# An antibody Fv against a Roadblock/LAMTOR2 domain-containing protein

The target was a Roadblock/LAMTOR2 domain-containing protein from Harpellales.

Target sequence: MIQFEEEIDRLMSKPGVLGIIILSRMGSVIHTTYSDDETEKKAKTVRRLIAVAEEVSKLEDDTNDTQFIRIKTKTYELLVCPSEEYVLVTYQSQEAKNKN

Starting Fv: VH: EVQLQESGPSLVKPSQTLSLTCSVTGDSVTSYTRSWIRKFPGNKLEYMGYISSDGSIYYHPSLKSRISITRDTSKNQYYLQLNSVTTEDTATYYCARSSYSYWGQGTSVTVSS VL: DIVLTQSPATLSVTPGDSVSLSCRASQSIENMLHWYQQKSHESPRLLIKYAHKRLSGIPSRFSGSGSGTDFTLSINSVETEDFGMYFCQQQYSPPYTFGGGTKLEIK

Predicted starting complex, target first:
Amino acid sequence: MIQFEEEIDRLMSKPGVLGIIILSRMGSVIHTTYSDDETEKKAKTVRRLIAVAEEVSKLEDDTNDTQFIRIKTKTYELLVCPSEEYVLVTYQSQEAKNKN
Amino acid sequence: EVQLQESGPSLVKPSQTLSLTCSVTGDSVTSYTRSWIRKFPGNKLEYMGYISSDGSIYYHPSLKSRISITRDTSKNQYYLQLNSVTTEDTATYYCARSSYSYWGQGTSVTVSS
Amino acid sequence: DIVLTQSPATLSVTPGDSVSLSCRASQSIENMLHWYQQKSHESPRLLIKYAHKRLSGIPSRFSGSGSGTDFTLSINSVETEDFGMYFCQQQYSPPYTFGGGTKLEIK
């Protein structure tokens, strides 16, 4: 719990990051920066996305795994990063190139 | 225990450069985005800019021509430089760590002749 | 710049009253709204992040609500240590602007 909170704070400190959800490998919500209602909606959609991504990754070789998913929309980006223990789900703004 | 502390002059003359240091203890200056924020007389807070963990920099557009934010990882410090100051730059200056749970104590800077 | 408008500017109450402080954003900032308390001669103290998440050590009488453009900080049964300035800040898009503040003072 405390370990996830500090890691979430570090990730949220990166410019453009709007929200984080940590899922178990089984798909349950471990931690979220969103309200309970919003988390339920987002997690349901992300679980479906991960399932389809695994089908794609295993099409030619069923020992293959999805390493990373990035979906870029008109208004935000979704990043899904599986690890051995959990799945990191990041919502971030469209990247902007600002110079001084 | 994470701590931030500002240091620098309390009095600066108009047209000169204000230079402030934020000393960080308890974590690495590169682990989080580091911000400079100032509070004017009258309790108005202004976000001045940041240096992110990867070194990317942001400056408030109204300050962009005269502000510089840098860091020194070997000293675990980051810095504010504000050129060509006027009396309107009189404020309390804070360094802060994003998620904004850690702020320095603040340093009062007066710009006057 | 995203403008945050706080109201009222001053709120005079008796200890034991329950109050609500408003922060309105000029555009949607989702839940990326933080609430701070600042007492005289002190640094700002983060109370609530992401509109609703109370930090550890903050009394349960403080709560935050809202998303999009309209946000509220609620204090159930104000205590004497709660008097001071309250600021909202958005972290949706830089510059990470602050509201003008609400002063909570004793009636």

All the structures and binding effects that follow were predicted by computer, and none was measured.

## The heavy-chain loops and the target's helix

In the first variant, H:Ile57Asn/H:Ser99Lys was expected to lower affinity for the target sharply. (H: and L: mark the binder's heavy and light chains, target residues have no prefix, and each chain is numbered sequentially.) H:Ile57, in CDR-H2, had made no lasting contact, while H:Ser99, in CDR-H3, grazed Asp9 on the target's helix. A lysine might seem a natural partner for that aspartate, yet the variant could not be placed reliably. Perhaps it was too long for the space, though the two mutations could not be separated. The starting design remained the incumbent, our best so far.

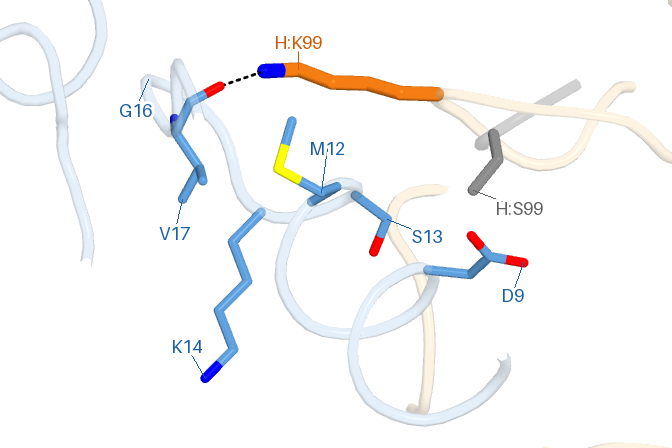
H:Ser99Lys near target Asp9, Met12 and Ser13, with the old side chain gray, the new one orange and the target's residues blue. Dashes in these pictures mark polar contacts in a single prediction; the text goes by what most predictions agree on, which may be fewer bonds.

Under H:Ser31Asp/L:Met32Leu, predicted binding to the target was better. In CDR-H1, the aspartate only brushed Arg10 and Ser13, as the serine had. In CDR-L1, the leucine kept methionine's hydrophobic contact with Leu18, on a target strand, but gave up Met12. The gains lay elsewhere: H:Tyr32 formed a hydrogen bond to the backbone of Glu6, and the backbone of H:Thr33 formed one to Ser13. The pair may have seated CDR-H1 more snugly against the helix. This became the incumbent.

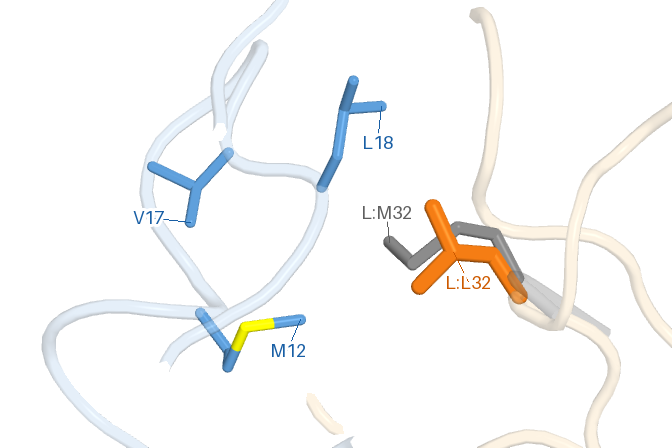
L:Met32Leu beside target Met12, Val17 and Leu18.

In the presence of H:Tyr58Ser/H:Ser99Pro, modelled binding appeared enhanced. Position 58, in CDR-H2, stayed off the target with either side chain. At 99, the serine's glancing touch on Asp9 and Ser13 became firm packing. Proline is compact and restricts the backbone, so it plausibly held CDR-H3 against the helix, although it was not tested alone. Both mutations were carried forward.

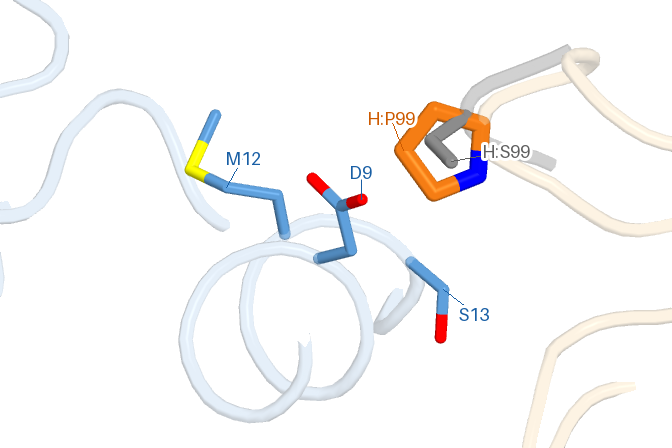
H:Ser99Pro beside target Asp9, Met12 and Ser13.

H:Tyr32Arg/L:Ser93Gln seemed, in the prediction, to diminish affinity. The tyrosine had lain across Asp9, Arg10 and Ser13. Arginine found a salt bridge with Glu7, but of those original partners it kept only Arg10, whose positive charge now sat close to its own. Next door, H:Thr33 lost its hold on Ser13. Position 93, in CDR-L3, made no steady contact either way. The new salt bridge and some added light-chain packing apparently could not repay the losses, and the incumbent stayed.

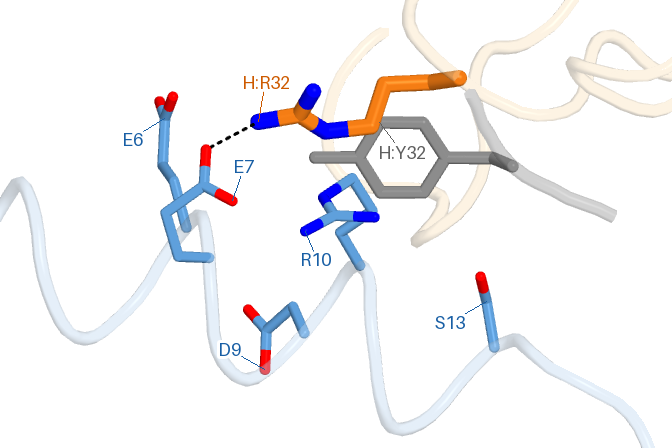
H:Tyr32Arg among target Glu6, Glu7, Asp9, Arg10 and Ser13.

## Around Met12, Ser13 and Leu18

The next variant, L:Tyr50Asp/L:Tyr92Arg, was by prediction probably a far worse binder. L:Tyr50, in CDR-L2, had rested against Met12 and Thr33, and L:Tyr92, in CDR-L3, against Leu18. With both rings exchanged for charges, no dependable complex emerged. Charged groups are costly to strip of water, which would make them poor covers for methionine and leucine. We kept the incumbent.

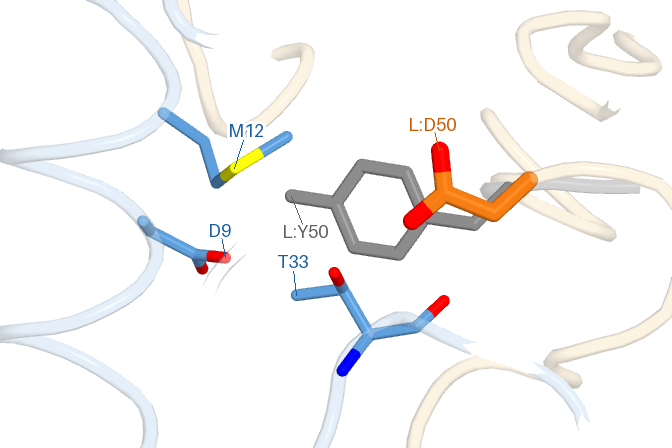
L:Tyr50Asp, laid onto the earlier design's pose, near target Asp9, Met12 and Thr33.

H:Pro99Gln/L:Ser93Arg in the binder was expected to lower affinity greatly. The proline had fitted against Asp9 and Ser13, while L:Ser93 had no regular partner. The variant's placement was uncertain, so we had no new contacts to read. A longer, flexible glutamine may have undone the proline's fit, but the added charge could also have mattered. Neither mutation was kept.

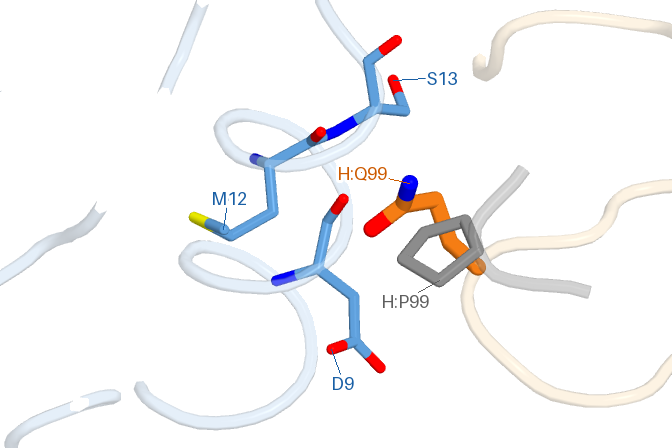
H:Pro99Gln, laid onto the earlier design's pose, near target Asp9, Met12 and Ser13.

Under H:Tyr32Val/L:Tyr96Arg, computed binding was much worse. H:Tyr32 had spanned Asp9, Arg10 and Ser13, and L:Tyr96, in CDR-L3, had just reached Pro15. Again the model settled on no trustworthy arrangement. Valine is probably too short to cover that stretch of helix, and arginine put a charge where a ring had been. The incumbent stood.

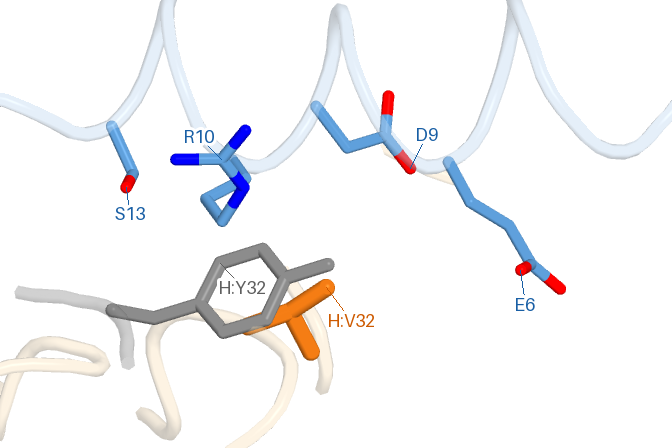
H:Tyr32Val beside target Glu6, Asp9, Arg10 and Ser13.

In the presence of H:Pro99Tyr/L:Leu32Asp, predicted binding appeared greatly diminished. A bulky ring replaced the proline facing Asp9 and Ser13, and a carboxylate replaced the leucine facing Leu18. No reliable binding mode was found. Crowding at one site or charge against a hydrophobic surface at the other could explain that, and both mutations were dropped.

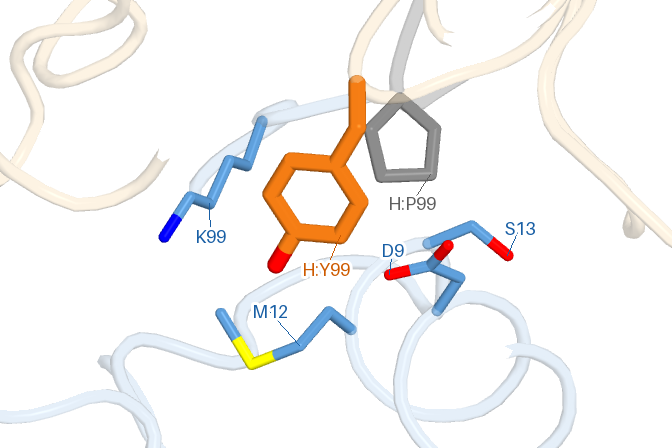
H:Pro99Tyr with target Asp9, Met12, Ser13 and Lys99.

H:Thr33Leu/L:Leu32Tyr seemed to diminish modelled affinity severely. H:Thr33 had hydrogen-bonded with Ser13 in two ways, through its own backbone and to the serine's backbone, while L:Leu32 had touched Leu18. The variant could not be docked with any assurance. Leucine lacks threonine's hydroxyl, and both replacements were larger, so lost bonding and crowding were both plausible. The incumbent was unchanged.

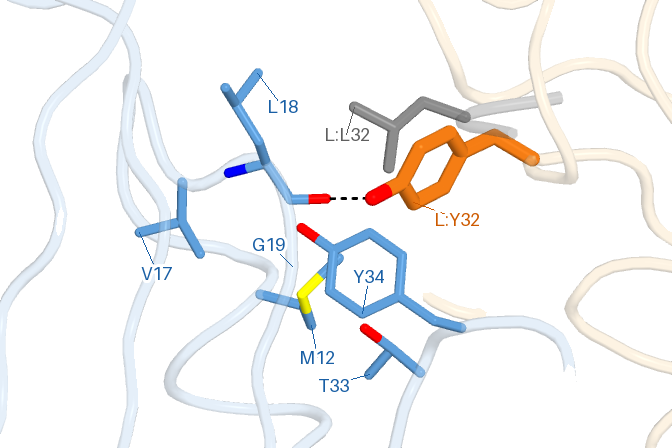
L:Leu32Tyr among target Met12, Val17, Leu18 and Thr33.

## The loop at Thr33–Ser35 and the helix beside it

With L:Leu32Lys/L:His52Phe, the computed verdict was that we probably had a much worse binder. The lysine kept Leu18, reached Met12 and hydrogen-bonded to the backbone of Val17. In CDR-L2, phenylalanine lay against Tyr34 and Ser35 as histidine had. L:Tyr50 gained a hydrogen bond to Asp9, while L:Gln91 lost its bond to the backbone of Met12. These contacts hardly explained so large a fall, though burying a charge among hydrophobic residues may have been costly. We set the variant aside.

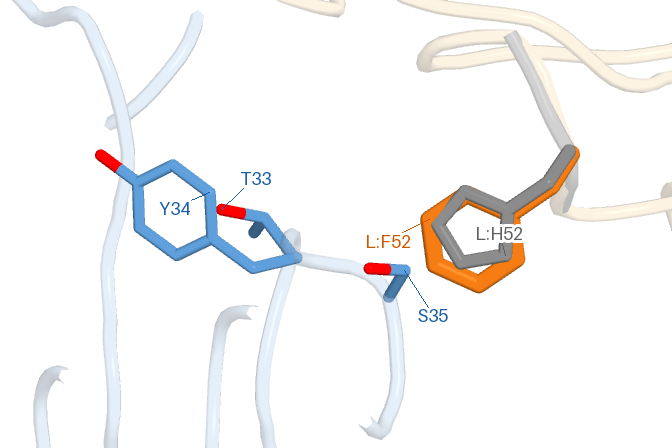
L:His52Phe beside target Thr33, Tyr34 and Ser35.

H:Pro99Ser/L:Asn31Ser in the binder was expected to lower affinity steeply. Back at position 99, serine held Asp9 but not Ser13. In CDR-L1, L:Asn31 had hydrogen-bonded to the backbone of Thr33, and the shorter serine no longer engaged the target. L:His52 picked up a bond to the backbone of Ser35, apparently too little compensation for loosening both chains. The incumbent remained.

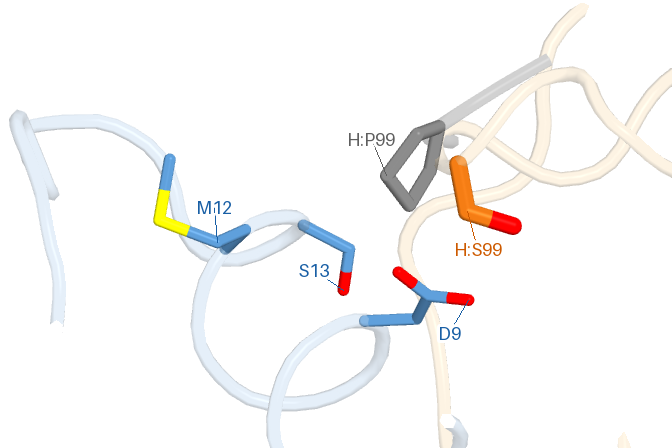
H:Pro99Ser near target Asp9, Met12 and Ser13.

Under H:Thr33Ile/H:Ser98Glu, predicted binding was worse. Isoleucine still touched Ser13, but the threonine's hydrogen bonds were gone. In CDR-H3, H:Ser98 had sat against Ser13, whereas glutamate only skimmed it and the like-charged Asp9. H:Tyr50 also lost Pro15, H:Pro99 lost Ser13, and L:Gln91 lost its bond to Met12. This suggested that nonpolar contact could not replace the polar fit around Ser13, and the pair was not kept.

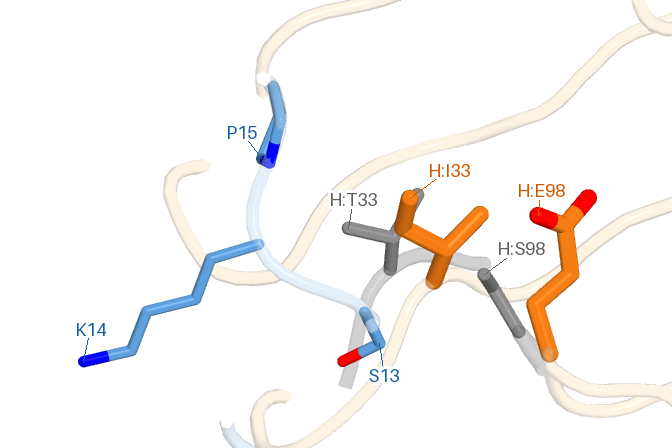
H:Thr33Ile/H:Ser98Glu near target Ser13, Lys14 and Pro15.

In the presence of H:Tyr32Gln/L:His52Trp, computed binding appeared diminished. Tryptophan widened the histidine's footprint to run from Thr32 to Ser35 and hydrogen-bonded to the backbones of Thr33 and Tyr34. L:Lys53 also gained a salt bridge with Glu5. But glutamine kept only Arg10 of the tyrosine's partners, and H:Thr33, H:Ser98 and H:Pro99 each lost an interaction with Ser13. The grip on the helix seemed to matter more than the gains on the loop, so the incumbent held.

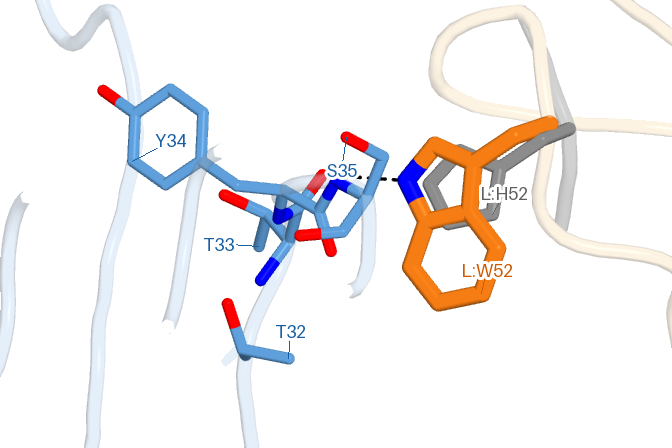
L:His52Trp along target Thr32, Thr33, Tyr34 and Ser35.

H:Pro99Gly/L:Asn31Asp seemed, by computation, to diminish affinity drastically. Glycine removed the ring that had met Asp9 and Ser13 and allowed the loop more freedom. Aspartate lacks asparagine's amide, the likely donor to the backbone of Thr33. Either change might explain why the model could not position this variant convincingly, and neither was retained.

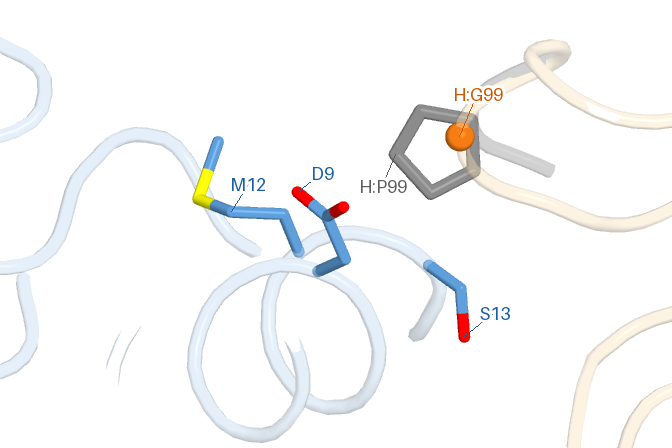
H:Pro99Gly, laid onto the earlier design's pose, near target Asp9, Met12 and Ser13.

## From Ser13 to Pro15

H:Ser98Leu/L:Ser93Leu came out of the prediction as probably a neutral change. Leucine at 98 leaned on Ser13 as serine had, although H:Pro99 lost its own contact there. Position 93 again stayed clear of the target. So these positions tolerated a larger hydrophobic side chain with no evident benefit, and we stayed with the incumbent.

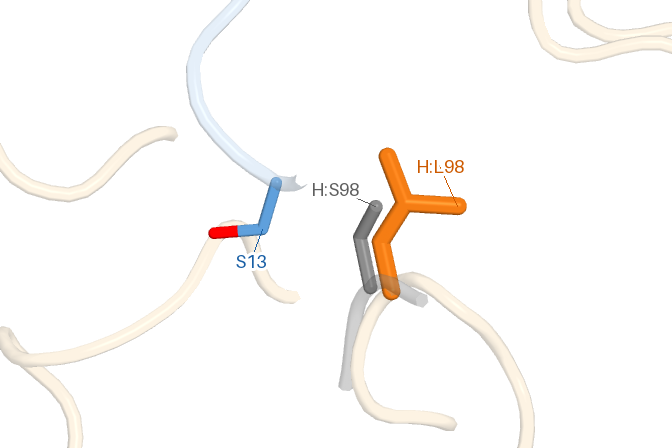
H:Ser98Leu beside target Ser13.

H:Ser52Asp/H:Ser56Asp in the binder was expected to raise affinity for the target. Both lay in CDR-H2. H:Asp52 kept the serine's contact with Pro15, and H:Asp56 came lightly against Lys97, where the serine had had no partner. The new salt bridge belonged to an unchanged neighbor, H:Asp54, which now paired with Lys14. The backbone of H:Ser98 also bonded to Ser13, while H:Thr33 lost its packing there but kept its hydrogen bonds. A more acidic loop plausibly suited the nearby lysines. This became the incumbent.

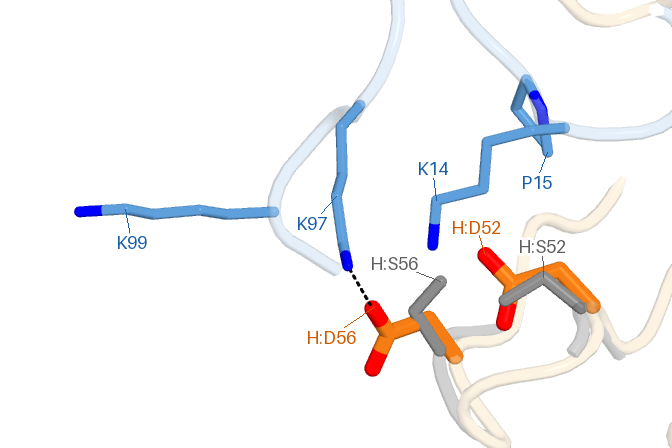
H:Ser52Asp/H:Ser56Asp near target Lys14, Pro15, Lys97 and Lys99.

Under H:Asp52Phe/L:Tyr50Arg, modelled binding was far worse. Phenylalanine touched Lys14 as well as Pro15, but the salt bridge from H:Asp54 to Lys14 disappeared. Arginine kept the tyrosine's contact with Thr33 and let go of Met12. H:Pro99 also lost Ser13, and L:His52 lost a bond to the backbone of Tyr34. Bulk in the acidic loop and charge beside Met12 were both likely culprits, and the incumbent stayed.

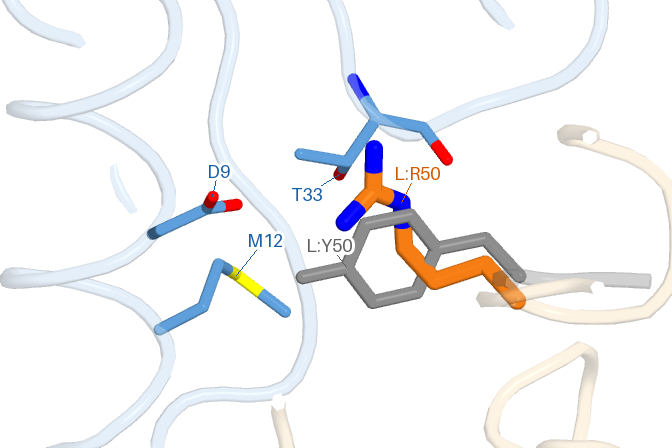
L:Tyr50Arg near target Asp9, Met12 and Thr33.

In the presence of H:Thr33Asn/L:Tyr92Asp, predicted binding appeared strongly diminished. Asparagine, though polar, lost the threonine's hydrogen bonds and scarcely reached Ser13. Aspartate left the tyrosine's place on Leu18 for a salt bridge with Lys97. The light chain gained contacts with Glu5 and Asp9, but H:Tyr32 came away from Asp9 and Ser13, and H:Tyr50 from Pro15. A new ion pair apparently could not offset the loosened center, and the variant was discarded.

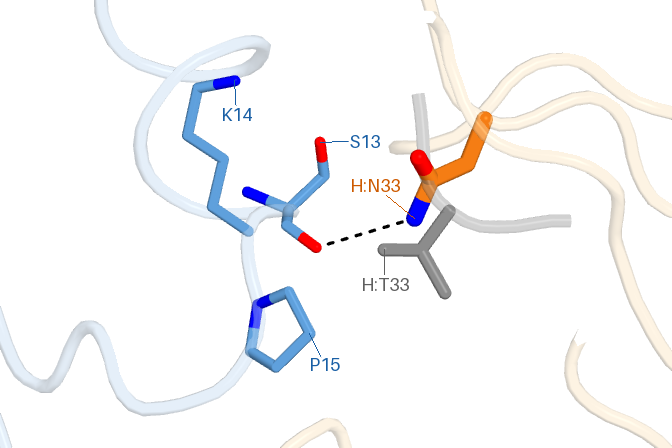
H:Thr33Asn beside target Ser13, Lys14 and Pro15.

## What this target wants

The best design overall carried H:Ser31Asp/H:Ser52Asp/H:Ser56Asp/H:Tyr58Ser/H:Ser99Pro/L:Met32Leu. It was predicted to bind far better than the starting Fv, with a confidently modelled interface.

Final Fv: VH: EVQLQESGPSLVKPSQTLSLTCSVTGDSVTDYTRSWIRKFPGNKLEYMGYIDSDGDISYHPSLKSRISITRDTSKNQYYLQLNSVTTEDTATYYCARSPYSYWGQGTSVTVSS VL: DIVLTQSPATLSVTPGDSVSLSCRASQSIENLLHWYQQKSHESPRLLIKYAHKRLSGIPSRFSGSGSGTDFTLSINSVETEDFGMYFCQQQYSPPYTFGGGTKLEIK

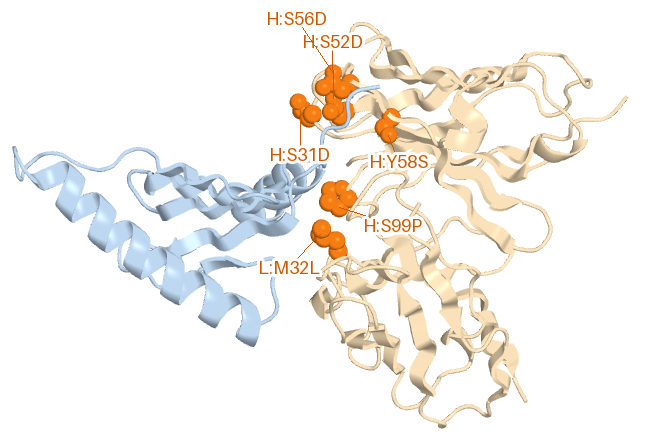
The whole final complex, with the target pale blue, the binder pale orange and the side chains that differ from the start as orange spheres.

Because mutations came in pairs, the preferences of single positions remained inferences. Above all, the predictions favored a close fit to the helix around Asp9 and Ser13. That meant the broad ring of H:Tyr32, the small hydrogen-bonding H:Thr33 and the compact, rigid H:Pro99. Every variant that replaced one of these did worse, while position 98 accepted serine or leucine.

Over Met12 and Leu18, the predictions favored uncharged, hydrophobic cover from L:Leu32, L:Tyr50 and L:Tyr92. Around that patch, L:Asn31, L:His52, L:Lys53 and L:Gln91 supplied hydrogen bonds to the target's backbone. Charge was favored at the edges, with an acidic CDR-H2 facing Lys14 and L:Lys49 facing Glu5 and Asp9, while H:Tyr50 and H:Asp52 rested on Pro15.

The predictions argued against long, bulky or very flexible residues at heavy-chain position 99, against charges on the hydrophobic patch, and against gaining a salt bridge or a larger loop contact at the expense of the hold on Ser13.